Side-chain replacements in a nanobody against a DUF1273 domain-containing protein

The target was a DUF1273 domain-containing protein from Eubacteriales.

Target sequence: MNQYACAITGHRPTRFCFGYNEEDPLCQKLKECLLEQFRILHDEKFVRTFFVGGALGVDMWAGEQLLTLRAQTGYEDIKIIVVVPFIGYDSKWPDQSKHRLKKLIQNANDSIVISHSADVSSYKKKELLYGRSCRVHHRCV

Starting nanobody (the binder), numbered sequentially along the chain: EVQLVESGGGLVQAGGSLRLSCVASGIIPSLGMMAWYRQPPGNERDWVATIVGSDTSYADSVKGRFTVSRDNAKNTLYLQMNSLEPEDTATYYCWDMDLEIWGQGTLVTVSS

Predicted structure:
């Protein structure tokens, strides 16, 4: 009995003034806040399994911060599971963005494709059912 | 409420150029992931181009001829179309992938 799980949800970047400009200091601060929240969840709430979406924006940033944290001494027991709505989800993305998702999935512990349903809202409902009051939205502005 | 409005369509001779605009109206802090689609007469909408930040991707049929860009200060997405051919005739739509909204479309007709 050592597995608490957390599903990560947050605002799409179009609700932030910096959008997809990751060099903006506010975006950098958001990423720092995500990392610190994950450290707290690991250290104080004993969360070991993290589910993240594959969307660009907060989902991608969260996954990347989890990879950074897992590489630190004492955090190697973090499991990262990438949840992708459907096959070909990134098919129209620019190459750099496709590579970013591929790299995230390759470095994660596992990935899940939501079956015939491309319904992100169904996935978010399942994430909320498995999470224990684990939200990141209150830190994103 | 955010709305997308395309403009710049019209009749053009084969080999010509057009520049389409898509203006986002309403209260929006920034443009998100944006795309252009087109619907040829009697056909389904086909993907044309996507832009995320400064990174772009294009359908094979338009690579080298079309360029997508944006001006975030004006909340405007552009599609520069060069070397137009009759098969480029379509209604062109902009799509905001984050908000999941379409524009009303602008008709481009390319005559031979």
């Amino acid at each position: 009995m050592n597995q608490y799980a957390c599903a990560i949800t947050g605002h799409r970047p179009t609700r932030f003034c910096f959008g997809y400009n990751e060099e903006d200091p506010l975006c950098q601060k958001l990423k720092e806040c995500l990392l610190e929240q994950f450290r707290i969840l690991h250290d104080e709430k004993f969360v070991r399994t993290f589910f993240v979406g594959g969307a660009l924006g907060v989902d991608m940033w969260a996954g990347e911060q989890l990879l950074t944290l897992r590489a630190q001494t004492g955090y190697e027991d973090i499991k990262i599971i990438v949840v992708v709505p459907f096959i070909g989800y990134d098919s129209k993305w620019p190459d750099q963005s496709k590579h970013r998702l591929k790299k995230l999935i390759q470095n994660a512990n596992d990935s899940i494709v939501i079956s015939h349903s491309a319904d992100v809202s169904s996935y978010k409902k399942k994430e909320l059912l498995y999470g224990r009051s684990c939200r990141v939205h209150h830190r994103c502005v | 409420e955010v709305q997308l409005v395309e403009s710049g369509g019209g009749l053009v001779q084969a080999g010509g150029s057009l520049r389409l605009s898509c203006v986002a109206s309403g209260i929006i802090p920034s443009l998100g992931m944006m795309a252009w689609y087109r619907q040829p007469p009697g056909n389904e909408r086909d993907w044309v181009a996507t832009i995320v930040g400064s990174d772009t991707s294009y359908a094979d049929s338009v690579k080298g001829r079309f360029t997508v860009s944006r001006d975030n200060a004006k909340n405007t997405l552009y599609l520069q179309m060069n070397s137009l051919e009759p098969e480029d005739t379509a209604t062109y739509y902009c799509w905001d992938m984050d908000l999941e909204i379409w524009g009303q479309g602008t008709l481009v007709t390319v005559s031979s």

All structures and effects described here were computed, and none was measured by experiment.

The first variant carried S30N in the binder's CDR1, where S30 formed a hydrogen bond with the backbone of target F16. With this replacement, the target was predicted to find the binder an essentially unchanged partner. N30 made the same bond, suggesting that either small polar side chain could serve. The starting design remained the template, the best design so far and the basis for the next variant.

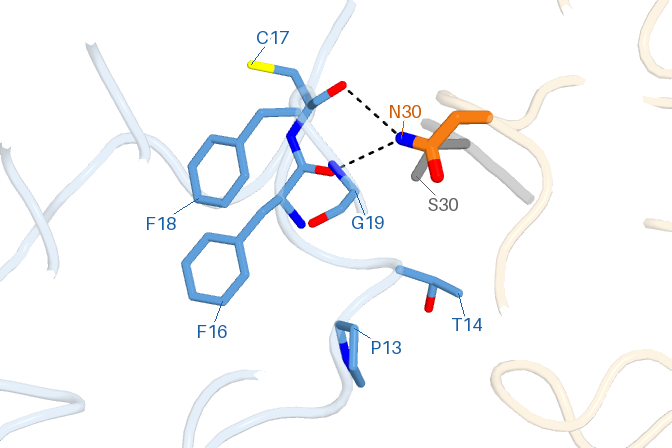
S30N beside target F16, C17 and F18, with the old side chain in gray, the new one in orange and target residues in blue. Each close-up shows one of several predicted models, with close polar atoms joined by dashes; the discussion ignores those that don't recur across predictions.

S30H was then combined with M33F, also in CDR1. S30 bonded to the target's F16 backbone, while M33 lay against its Y20, L56 and W93. This variant was expected to bind more tightly than the template. H30 bonded to the backbone of target C17 and rested against C17, F18 and G19, while F33 kept the methionine's partners. Histidine's ring may have added useful contact, although neither replacement was tested alone. Both entered the template.

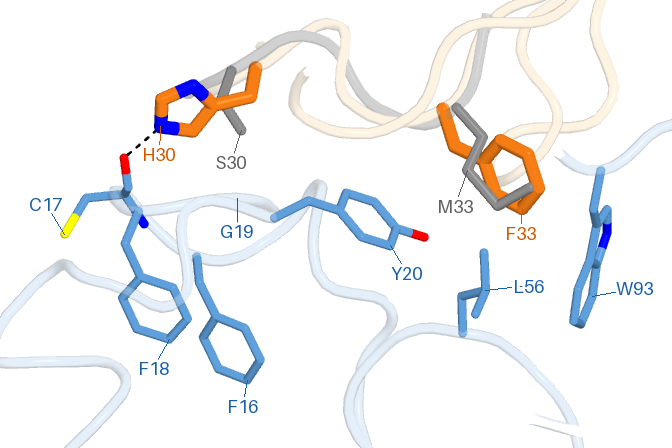
S30H and M33F with target F16 to Y20, L56 and W93.

I28S and P29L altered adjacent CDR1 residues. I28 had no consistent partner, whereas P29 lay against target T14, R15 and F16. The prediction for this pair was poorer binding. Neither new residue held a contact. Binder L31 reached target F18 and Y20, but H30 lost its bond to C17 and its contacts with F18 and G19. The loop appeared to have rearranged unfavorably, and the template was kept.

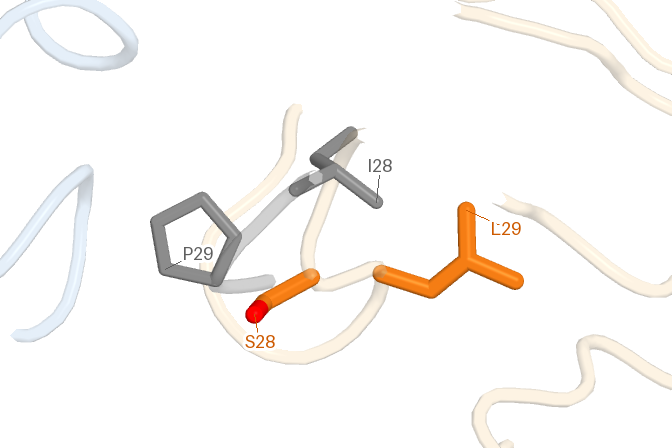
P29L and I28S, with the old binder laid onto the new pose and no target residue close enough to draw.

The next variant paired T50E in CDR2 with D98Q in CDR3. T50 hydrogen-bonded to the backbone of target K92. D98 lay among target R12, T14 and Y20, forming a salt bridge with R12 and hydrogen bonds with R12 and Y20. Given these replacements, the target was predicted to find the binder a far looser partner. The complex could not be modelled reliably. Glutamine removed the charge that paired with R12, and glutamate may have been too long for position 50, so either could have been responsible. Both were discarded.

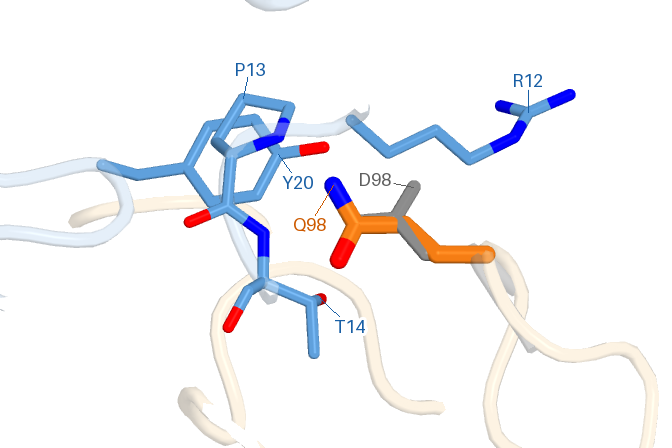
D98Q near target R12, T14 and Y20, with the variant laid onto the earlier design's pose.

G32W and D98L replaced a CDR1 glycine that grazed target Y20 and the aspartate that paired with target R12. This variant was expected to bind far less tightly than the template, and it was dropped. No dependable binding arrangement emerged. Leucine cannot form a salt bridge, and tryptophan may have crowded a space previously occupied by a residue with no side chain.

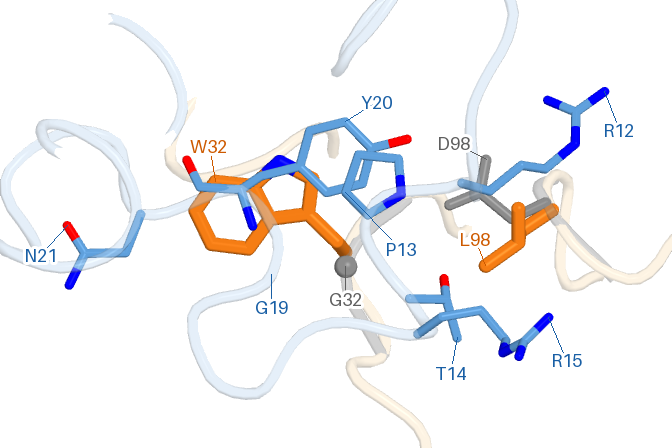
D98L and G32W near target R12, T14 and Y20, with the variant laid onto the earlier design's pose.

D98N alone exchanged the acid contacting target R12, T14 and Y20 for an amide of nearly the same shape. The computed result was much poorer binding, again without a trustworthy model of the complex. Because asparagine preserves size and can still form hydrogen bonds, the negative charge facing R12 was probably essential. That would also fit the glutamine and leucine variants. The template retained D98.

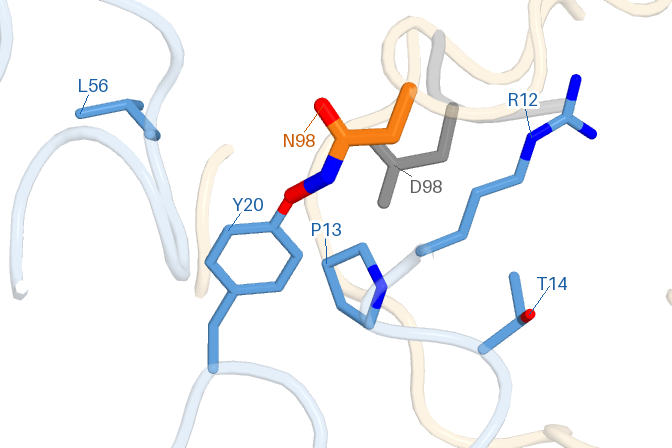
D98N with target R12, P13, T14, Y20 and L56.

F33A and D55G both removed side-chain bulk. F33 had lain against target Y20, L56 and W93, and D55, in CDR2, against target P94 and Q96. With this pair built in, the target was predicted to find the binder a tighter partner. A33 touched only Y20, G55 merely brushed P94, and H30 lost its bond to C17 and its contact with F18. These losses did not explain the gain, though smaller residues may have let the surfaces settle together more easily. Both replacements were carried forward, with their separate contributions unknown.

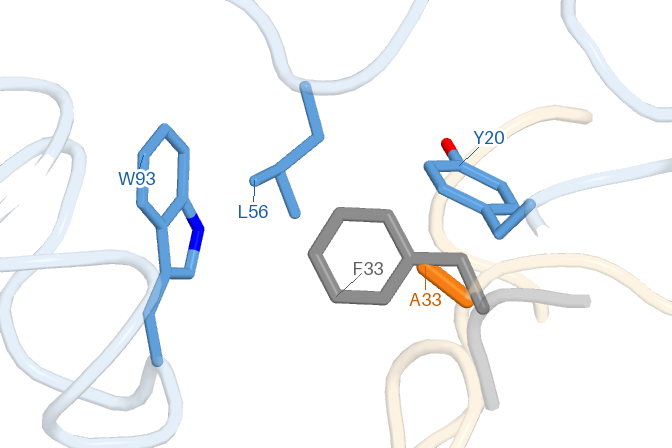
F33A with target Y20, L56 and W93.

M34I changed a CDR1 residue that had no regular contact with the target. The M34I variant was expected to bind more tightly than the template. I34 also stayed out of contact, but new hydrogen bonds linked the binder's M97 backbone to target R12, and binder D98 to the target's T14 backbone. Binder P29 lost contact with T14, and binder V52 with L56. The branched isoleucine probably acted indirectly, adjusting how the loops were supported. It joined the template.

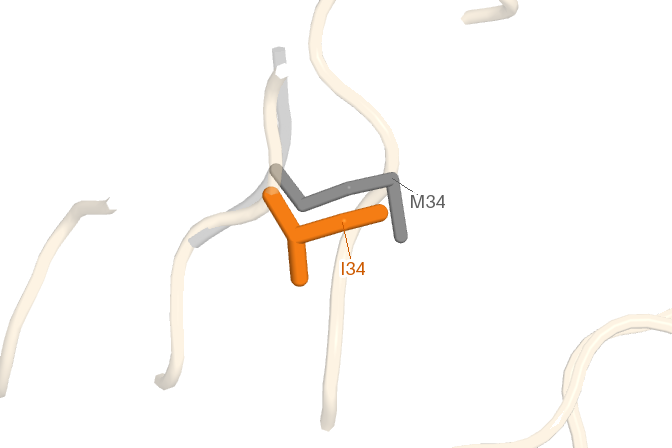
M34I, with no target residue close enough to draw.

G32A was next paired with L99I in CDR3. G32 lightly touched target T14 and Y20, and L99 rested on T14. The prediction here was much poorer binding. A32 pressed against Y20 and I99 still met T14, but the bond from binder M97 to target R12 disappeared. An added methyl at 32 or altered branching at 99 may have disturbed a close fit, though the contacts hardly accounted for so large a loss. Neither was kept.

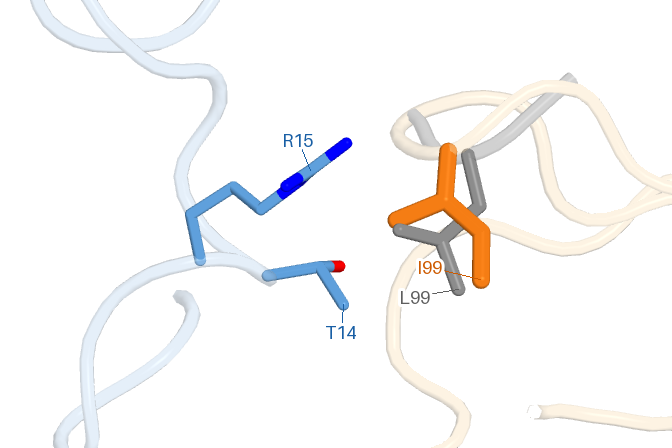
L99I with target T14 and R15.

G53F and S57Y introduced aromatic rings into CDR2. G53 skimmed target Y20, and S57 hydrogen-bonded to the backbone of target K92. So modified, the binder was predicted to be a far looser partner for the target. Its placement became uncertain. Either ring could have been too bulky, and tyrosine could hardly put its hydroxyl where serine's had been. The template stayed as it was.

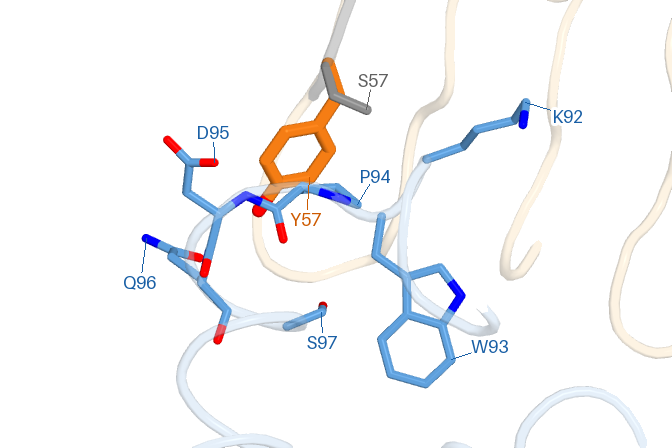
S57Y beside target K92 to S97, with the variant laid onto the earlier design's pose.

H30T was combined with M97Y in CDR3. In the current template, H30 again bonded to the target's C17 backbone and touched F18 and G19, while the M97 backbone bonded to target R12. The variant was expected to bind much less tightly than the template. T30 kept the C17 bond but lost the ring's other contacts. Y97 reached target L56 and W93, yet the bond from position 97 to R12 was gone, as was that from D98 to the T14 backbone. The new hydrophobic contacts apparently did not compensate, and the pair was set aside.

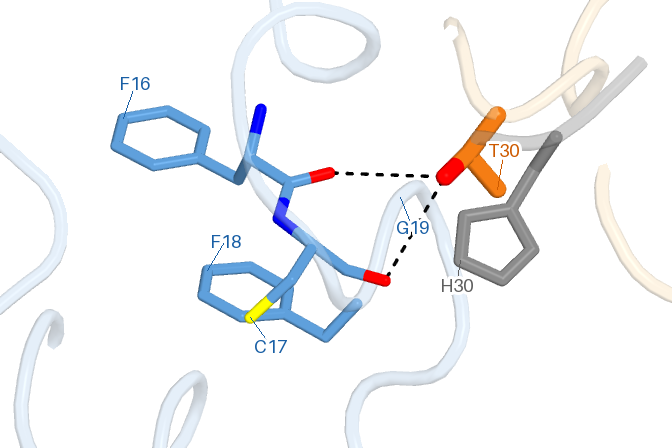
H30T with target F16, C17, F18 and G19.

P29I and G32R replaced CDR1 residues that by then made only light contact, P29 with target F16 and C17, and G32 with target T14 and Y20. The computed outcome was much poorer binding. I29 found no stable partner, while R32 lay against T14. Binder L31 and S57 gained contacts, but M97 lost its bond to R12 and D98 its bond to the T14 backbone. As in the other variants at position 32, a side chain there may have intruded on a tight space. Neither replacement was adopted.

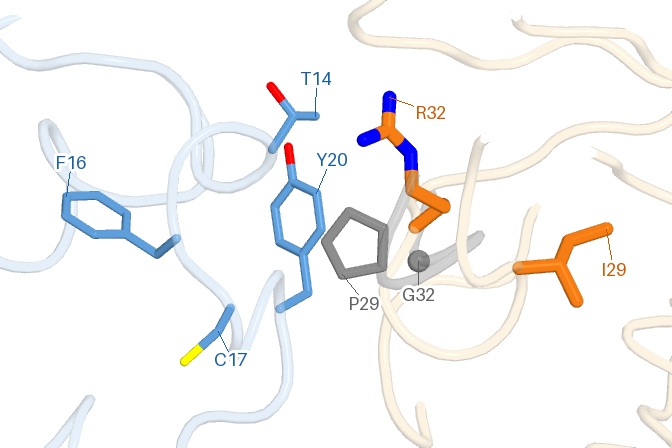
G32R and P29I with target T14, F16, C17 and Y20.

H30R and A33N changed the histidine beside target C17, F18 and G19 and the alanine against target Y20. With these in place, the target was predicted to find the binder a much looser partner. R30 kept the C17 bond and N33 still touched Y20, but binder V52 lost contact with Y20, and D98 lost its contact and backbone bond with T14. A polar amide against the tyrosine ring may have been unfavorable, although the arginine could also have contributed. The template was unchanged.

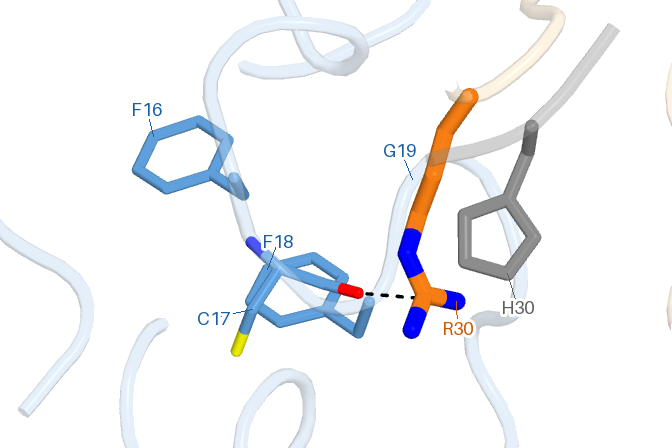
H30R with target F16, C17, F18 and G19.

G32A was tried with G53D, replacing glycines that both grazed target Y20, with G32 also near T14. This variant was expected to bind far less tightly than the template and was not retained. No credible complex was obtained. Glycine leaves room and permits backbone angles that other residues resist, and either property might have mattered around Y20.

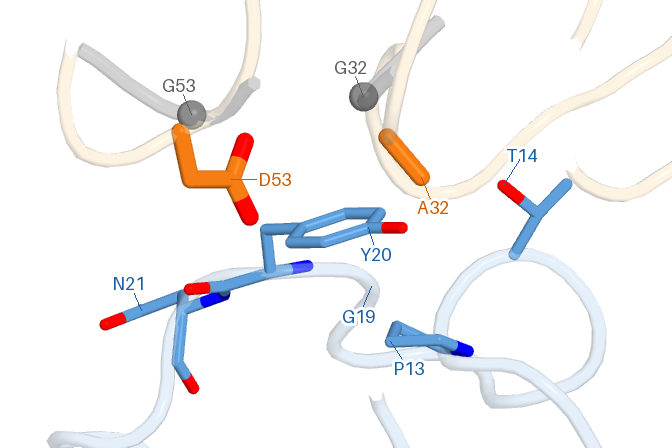
G53D and G32A near target T14, G19 and Y20, with the variant laid onto the earlier design's pose.

A33S added just a hydroxyl to the binder side chain resting against target Y20. The prediction for A33S was much poorer binding. S33 still touched Y20 and binder P29 gained contact with target F16, so the contacts offered no explanation. A plausible cause was burial of a polar group without a hydrogen-bond partner. This would fit the asparagine variant, as well as the earlier tolerance of nonpolar methionine and phenylalanine. A33 stayed.

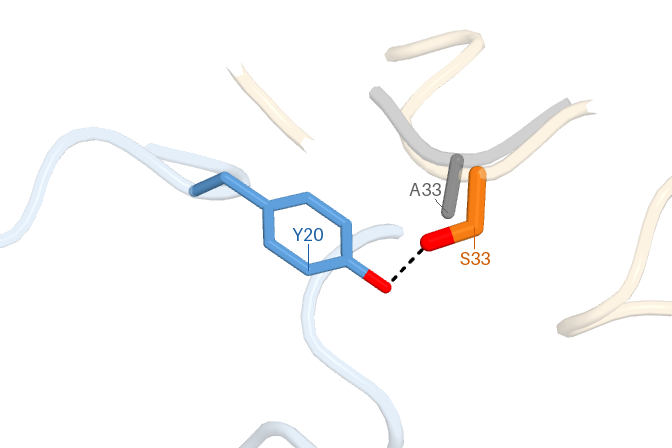
A33S with target Y20.

T50K replaced the threonine that bonded to the backbone of target K92. With lysine there, the target was predicted to find the binder a far looser partner, and the complex could not be modelled with confidence. Positive charge near K92 may have hurt, but the variant with glutamate here had also fared badly, albeit alongside D98Q. A need for a short hydrogen-bonding side chain would fit both. T50 was kept.

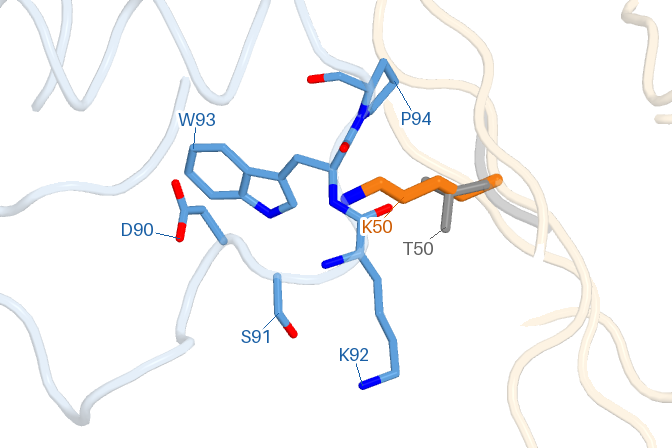
T50K beside target D90 to P94, with the variant laid onto the earlier design's pose.

P29V replaced the binder proline that brushed target F16 and C17. The P29V variant was expected to bind about as well as the template. V29 made no lasting contact, binder L31 gained a backbone hydrogen bond with target Y20, and M97 lost its bond to target R12. These changes may have offset one another, and neither the proline nor the M97 bond seemed indispensable. The template was retained.

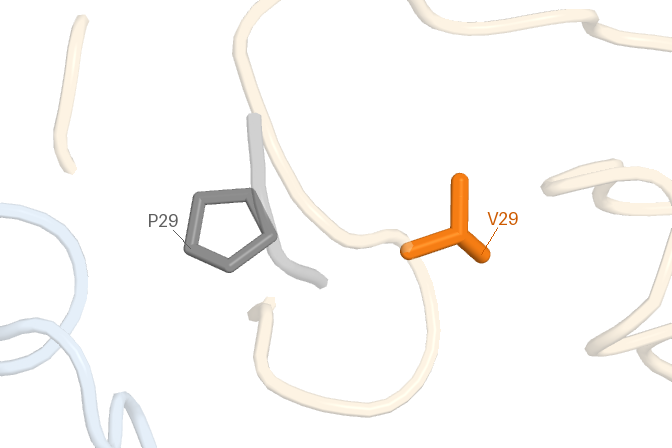
P29V, with the old binder laid onto the new pose and no target residue close enough to draw.

The best design overall carried S30H, M33A, M34I and D55G. It was predicted to bind far better than the starting nanobody, with a confidently modelled interface.

Final sequence: EVQLVESGGGLVQAGGSLRLSCVASGIIPHLGAIAWYRQPPGNERDWVATIVGSGTSYADSVKGRFTVSRDNAKNTLYLQMNSLEPEDTATYYCWDMDLEIWGQGTLVTVSS

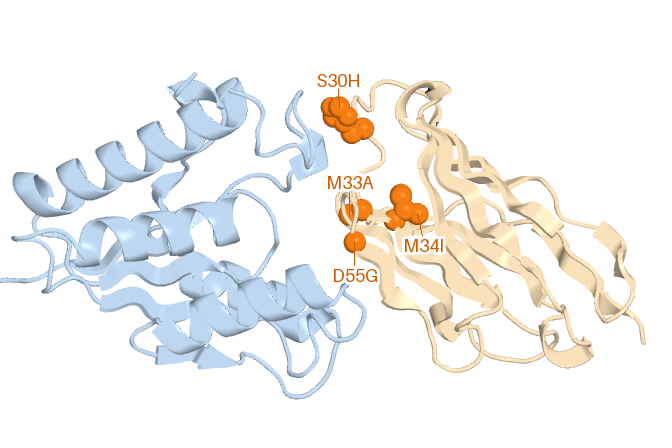
The final complex, with the target in pale blue, the binder in pale orange and side chains that differ from the start as orange spheres.

For this target, the predictions favored a negative charge at binder position 98, where aspartate paired with target R12 and hydrogen-bonded to T14 and Y20. Binder E100 also paired with R12, while M97 and L99 supported the same patch. Target Y20 was best met by nonpolar A33 and V52. Along the target's C17 to G19 stretch, H30 supplied both a hydrogen bond and ring contact. At target K92, the favored partners were short hydroxyl residues, T50 and S57, bonded to its backbone, with framework W47 alongside. Isoleucine at 34 helped without touching the target, and glycine at 55 was favored together with A33.

The predictions argued against neutralizing D98, placing a polar group at 33 or putting a long, charged residue at 50. They also favored keeping G32 and G53, although those were changed only in pairs. Throughout, extra contacts were no guarantee of tighter predicted binding, and small residues often suited this surface better.